The target is RNA polymerase sigma-70 factor from Bacteroidales.

Target sequence: MHSAKKDDDLRKFEQLFKSYYEPLCRYAYSFVLDADEAEEIVQEFFYQFWLKRKKISIKFSMKSYMYRSIRNRCIRFLQHKKLEDMYSSQNVLSLSADTPQDELDRNQLNEVVQETLKSLPSRIRRTFLLSRVNGLKYKEIAKLLSVSIKTVEADMGKALLELRTQLVRRGFINK

Starting minibinder sequence: MLFSTDPDSPAGRRFARELLRRFLAAFRRARGLSGEAGRRAREEFEIDFLVAYAMFGPFYPRLFRRLDALRERLAR

Predicted starting complex, target first:
């Protein structure tokens, strides 16, 4: 009794995890812009989902439930981060084996890119990252963000223009 | 999740493969275009490269050495 029911529940959970872990991580990343944090949010969601599986009553699609749950968790994370006010001085060491000049140039580039992305309205930033980093097609982005494909196209154009402007200003692109 | 800070994890290897595939496609498209369309495609490649390098370069040194070689070939 205990063993047979647990095996069936575990099999269903494992199939759900396999199907949705990667898409949900990409979705979380679009909010938090940190891969380790995105993975932690999704892992914690699946851990809690397993623990509460007998209490959860899903009247809508499982897909919609999981995406909404991840979105809510990301929003809560961002709210706590905002209250902590700014940055930590826990800076990441560069472990690249390149020259010291290469490390300095990459640090300066990272500052420009991070500042530019941070300055964008959040939907524009999410759209750009989902497209260029996570590899989603425009129709998938439109569905995830509940906007038209034309809005996705416009947001991509605005993101690319601002990135170009700042990269040119800082001398990373000649024009 | 395709992105990972560990390039040798299964997720890290999938991320690197997907990113390489996207940049190879962009490289081939930019090399196949001339005139203003070609100049615009090369600029978009450069922007995409610089953004990806800024964000992921420290975690994926082998991948980005290969992507940088593509970028240099387009600059010629």
């Amino acid at each position: 009794m205990h063993s047979a029911k647990k095996d069936d529940d575990l099999r269903k959970f494992e199939q759900l995890f396999k199907s949705y872990y990667e898409p949900l991580c990409r979705y979380a990343y679009s909010f938090v812009l940190d891969a380790d944090e995105a993975e932690e949010i999704v892992q914690e969601f699946f851990y809690q989902f397993w623990l509460k599986r007998k209490k959860i009553s899903i009247k809508f699609s499982m897909k919609s439930y999981m995406y909404r749950s991840i979105r809510n968790r990301c929003i809560r994370f961002l709210q706590h981060k905002k209250l902590e006010d700014m940055y930590s001085s826990q800076n990441v060491l560069s472990l690249s084996a390149d020259t010291p000049q290469d490390e300095l140039d990459r640090n300066q580039l990272n500052e420009v890119v991070q500042e530019t992305l941070k300055s964008l309205p959040s939907r524009i930033r999410r759209t750009f990252l989902l497209s260029r980093v996570n590899g989603l097609k425009y129709k998938e982005i439109a569905k995830l963000l509940s906007v038209s494909i034309k809005t996705v196209e416009a947001d991509m154009g605005k993101a690319l223009l601002e990135l170009r402007t700042q990269l040119v200003r800082r001398g990373f692109i000649n024009k | 999740m395709l992105f990972s800070t560990d390039p040798d994890s299964p997720a890290g290897r999938r991320f690197a493969r997907e990113l390489l595939r996207r940049f190879l496609a962009a490289f081939r498209r930019a090399r196949g275009l001339s005139g203003e369309a070609g100049r615009r495609a090369r600029e978009e490649f450069e922007i995409d490269f610089l953004v990806a390098y800024a964000m992921f370069g420290p975690f994926y040194p082998r991948l980005f050495r290969r992507l940088d070689a593509l970028r240099e070939r387009l600059a010629r």

All structures and effects on binding described here are computed by a model, not measured.

## Round 1: R22S and Y53W

Binder Arg22 grazes the target from Ser131 to Gly135, while Tyr53 lies against target Arg106 and Leu109 and hydrogen-bonds to the arginine. Together, the mutations are expected to hurt, so the starting design remains the reference.

Ser22 makes no lasting contact. Trp53 keeps the packing but loses the hydrogen bond, and binder Leu50 and Met55 lose touch with target Phe172 and Leu129, respectively. The missing tyrosine hydroxyl may matter, though either mutation could be responsible.

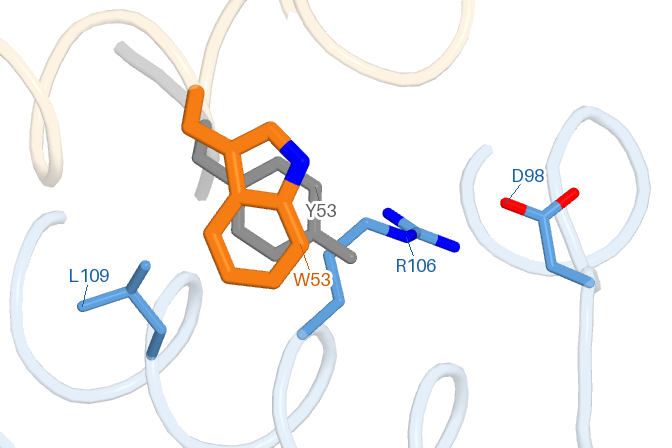
Y53W, with the old side chain gray, the new one orange, and target Asp98, Arg106 and Leu109 blue. Each close-up shows one of several predicted models, with close polar atoms joined by dashes; the text goes by what most predictions agree on, which may be fewer bonds.

## Round 2: D48Y and A54D

On the binder's second helix, Asp48 forms a salt bridge with target Arg132, and Ala54 nestles against target Leu109, Asn110 and Val113. The calculation strongly disfavors this pair.

No reliable binding pose emerges. Removing a salt bridge and pushing a charge against hydrophobic side chains are both plausible causes.

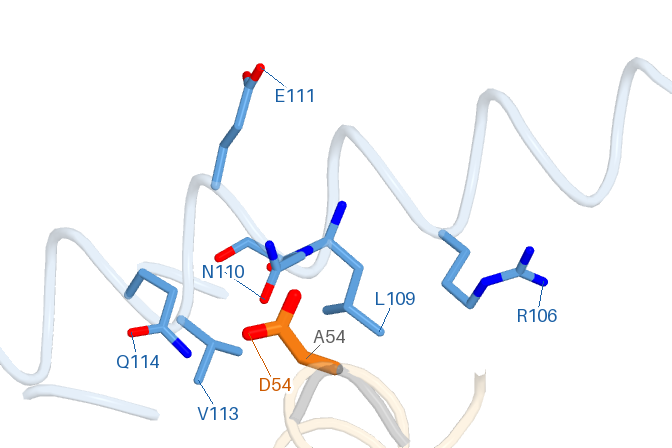
A54D laid onto the earlier pose, near target Leu109, Asn110 and Val113.

## Round 3: F3E and E43F

Phe3, in the binder's opening loop, touches target Ala35, and binder Glu43 forms a salt bridge with target Arg164. By the model, the variant is less likely to bind.

The binder shifts, Glu3 finds no stable partner, and Phe43 touches Arg164 without pairing with its charge. Either loss could contribute.

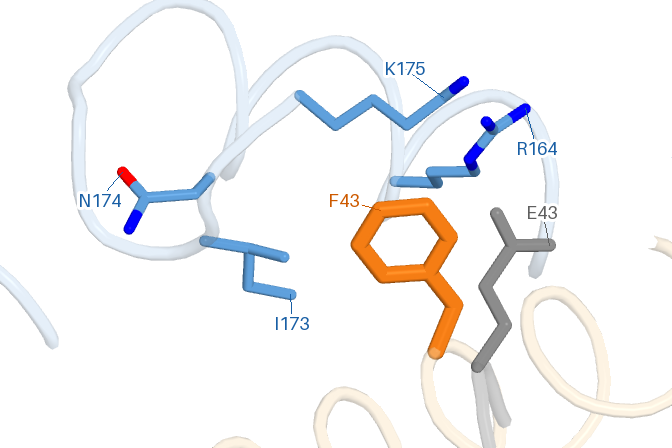
E43F beside target Arg164, Ile173, Asn174 and Lys175.

## Round 4: E43I

Here binder Glu43, the partner of target Arg164, changes alone. The mutation is computed to be unfavorable.

Isoleucine, like phenylalanine, rests against the arginine but cannot form a salt bridge. This suggests that the negative charge supplies something that packing alone does not.

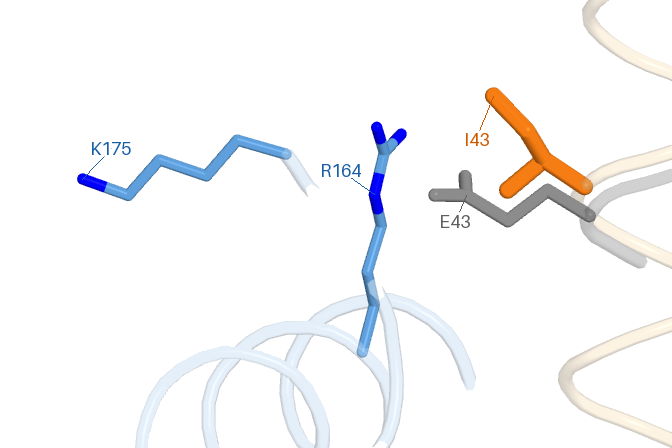
E43I beside target Arg164 and Lys175.

## Round 5: V51W and Y53E

Binder Val51 sits among target Val113, Phe128 and Leu163, while Tyr53 engages target Arg106 and Leu109. Replacing both is expected to hurt greatly.

The model cannot place the binder with confidence. Tryptophan may be too large for the valine's hydrophobic niche, and glutamate gives up the tyrosine ring, but their effects cannot be separated.

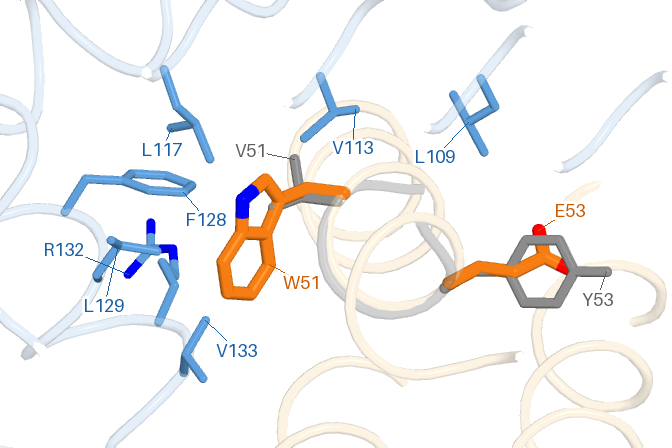
V51W and Y53E laid onto the earlier pose, near target Leu109, Val113 and Phe128.

## Round 6: A52L and P58Q

Both positions lie in the binder's second helix, where Ala52 has no consistent target contact and Pro58 touches target Arg106. The calculation strongly favors the pair, and this variant becomes the reference.

Leu52 only brushes target Arg132 and Val133, and Gln58 still meets Arg106. Elsewhere, binder Phe3 gains contact with target Cys25 and Tyr29, and binder Glu44 with target Leu160. Removing proline may relax the helix, or leucine may improve how it sits. Neither is tested alone, and their own contacts hardly explain so large a gain.

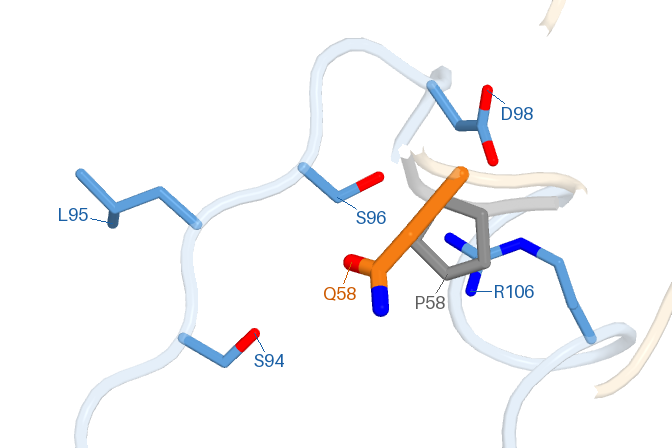
P58Q near target Ser94, Leu95, Ser96, Asp98 and Arg106.

## Round 7: L2D and A54D

In the new reference, binder Leu2 touches target Glu22, and Ala54 still faces target Leu109, Asn110 and Val113. The aspartates are computed to be highly unfavorable.

The binder adopts a different pose. Asp2 makes a backbone hydrogen bond with target Arg26, while Asp54 meets target Tyr27 and Phe31, hydrogen-bonding to the former, and forms a salt bridge with target Arg71. Both variants carrying A54D lose the original pose, hinting that the alanine's site rejects charge, although each includes another mutation.

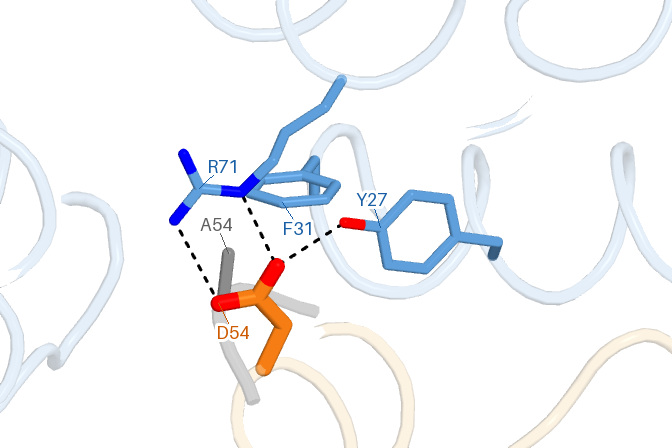
A54D near target Tyr27, Phe31 and Arg71, with the old binder laid onto the new pose.

## Round 8: F15D and I47E

Phe15, on the binder's first helix, leans on target Arg26, and binder Ile47 contacts target Leu160, Leu163 and Arg164. The model rates this variant far less likely to bind.

No dependable pose is found. Burying glutamate between leucines is probably costly, since a charge must shed its surrounding water, and losing the Phe15 ring may add to the penalty.

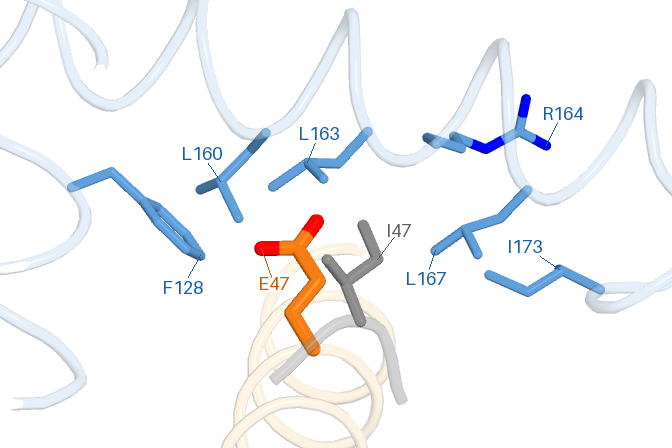
I47E laid onto the earlier pose, near target Leu160, Leu163, Arg164 and Leu167.

## Round 9: M1Q and L19W

Binder Met1 rests against target Tyr21 and Glu39, while Leu19 just reaches target Arg132. The combination is disfavored by the calculation.

Trp19 makes fuller contact with Arg132, but Gln1 disengages, and binder Phe3 loses target Cys25, Arg26 and Ala35. A loosened opening loop may outweigh whatever the tryptophan adds.

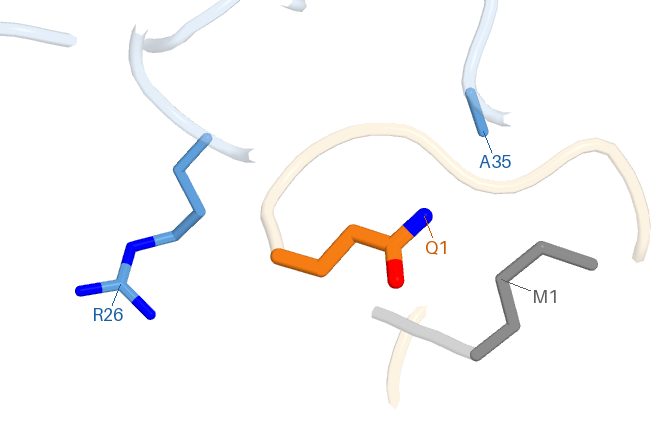
M1Q with target Arg26 and Ala35, the old binder laid onto the new pose.

## Round 10: L2A

This mutation shortens binder Leu2, which lies against target Glu22. It is expected to help, and joins A52L and P58Q in the reference.

Ala2 now touches target Tyr21, binder Phe3 reaches target Glu39, and binder Glu18 forms a salt bridge with target Arg26. Binder Met55 trades packing against target Tyr29 and Leu129 for a backbone hydrogen bond with Tyr29, while binder Arg22 loses its hydrogen bond to the backbone of target Ser131. The smaller side chain perhaps lets the loop and first helix settle more comfortably.

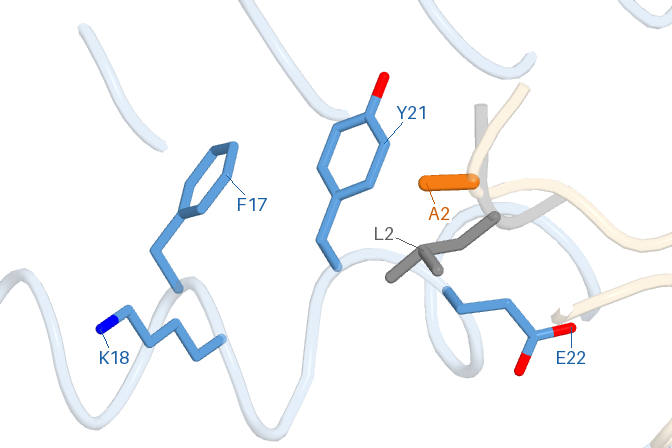
L2A near target Phe17, Lys18, Tyr21 and Glu22.

## Round 11: L24R and F49Y

Neither Leu24 nor Phe49 of the binder has a lasting target contact. Their replacement is computed to be roughly neutral, and the reference stands.

The new side chains also stay off the target. Binder Arg22 regains its hydrogen bond to target Ser131 while binder Glu18 loses its salt bridge, changes that may offset each other.

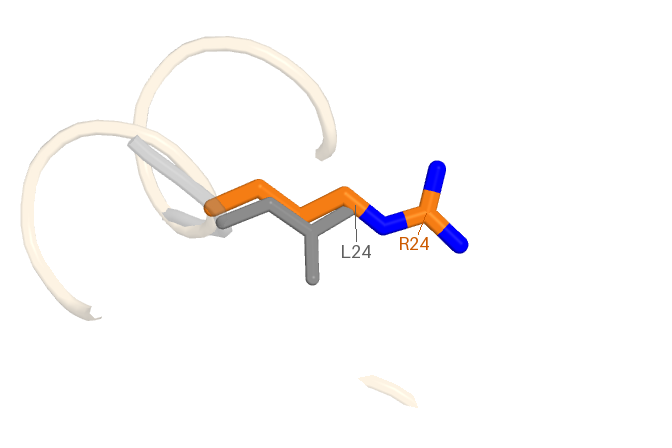
L24R, with no target residue close enough to draw.

## Round 12: F15M and F59Y

Binder Phe15 lies against target Arg26, and binder Phe59 against target Tyr29. These mutations are expected to hurt.

Met15 makes no persistent contact, and Tyr59 hydrogen-bonds to target Asp36 instead of touching Tyr29. Binder Met1 and Thr5 also gain hydrogen bonds, but Glu18 loses its salt bridge and Met55 its backbone bond to the target. The new polar contacts apparently fail to repay these losses, though neither mutation can be singled out.

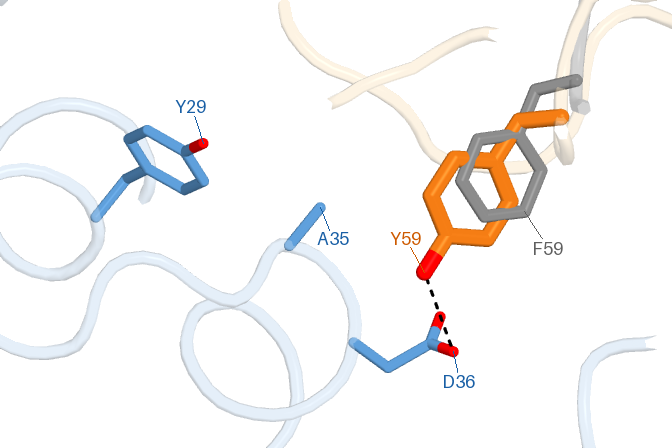
F59Y near target Tyr29, Ala35 and Asp36.

## Round 13: R66E

Arg66, on the binder's third helix, has no regular partner on the target. Reversing its charge leaves the design about as likely to bind, by the model, and the mutation is not kept.

Glu66 is equally unengaged, which probably explains the indifference.

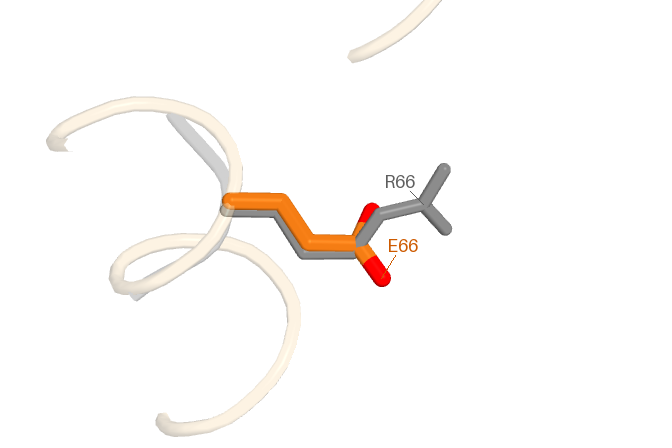
R66E, with no target residue near enough to show.

## Round 14: A75R

Ala75, near the end of the same helix, also lacks a stable target contact. The calculation neither favors nor disfavors arginine, so the reference is unchanged.

Even this long side chain finds no partner, suggesting that the position lies outside the interface.

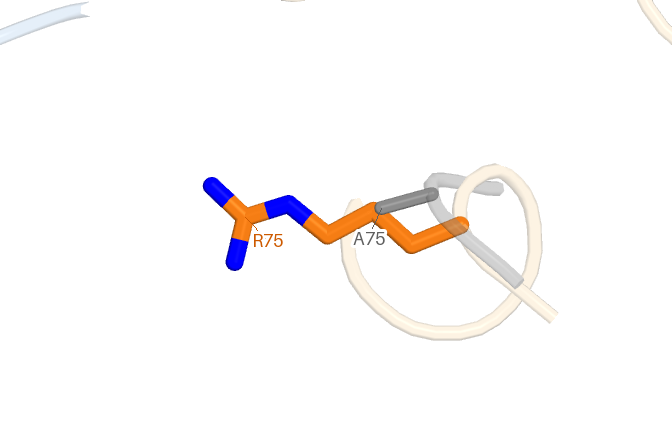
A75R, with no target residue within drawing distance.

## Round 15: E43D

Binder Glu43, salt-bridged to target Arg164, becomes one carbon shorter. The change is expected to make little difference and is not carried forward.

Asp43 preserves both the packing and the salt bridge. Set beside isoleucine and phenylalanine, it suggests that charge matters more here than exact length.

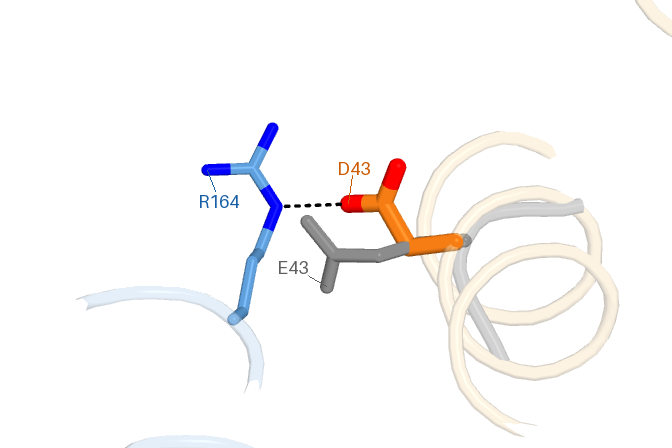
E43D beside target Arg164.

## What the target wants

The best design is the reference from round 10, carrying L2A, A52L and P58Q. By the model, it is far more likely to bind than the starting design, and its interface is predicted with confidence.

Final sequence: MAFSTDPDSPAGRRFARELLRRFLAAFRRARGLSGEAGRRAREEFEIDFLVLYAMFGQFYPRLFRRLDALRERLAR

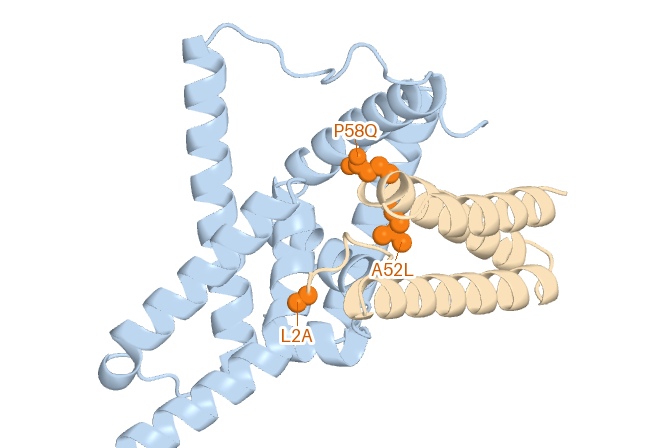
The final complex, with the target pale blue, the binder pale orange, and the side chains changed by L2A, A52L and P58Q as orange spheres.

The predictions favor a hydrophobic face on the binder's second helix. Ile47, Leu50, Val51 and Ala54 cover a target surface that includes Leu109, Val113, Phe128, Leu160, Leu163 and Leu167. Acids at 47 or 54 and bulk at 51 appear best avoided, although that evidence comes from paired mutations.

Around this core, the target's arginines need suitable partners. The clearest preference is for an acid, glutamate or aspartate, at binder position 43 opposite Arg164. More tentatively, the predictions support keeping binder Asp48 against Arg132, Tyr53 against Arg106, and Phe15 and Glu18 against Arg26.

The modelled interface also places the binder's aromatic Phe3, Phe56 and Phe59 around target Tyr29. The calculations favor a small alanine at binder position 2, and leucine at 52 together with glutamine at 58, while the substitutions tried at 24, 49, 66 and 75 offer no clear gain. Throughout, new hydrogen bonds or salt bridges are no guarantee of better predicted binding when they come at the expense of established packing.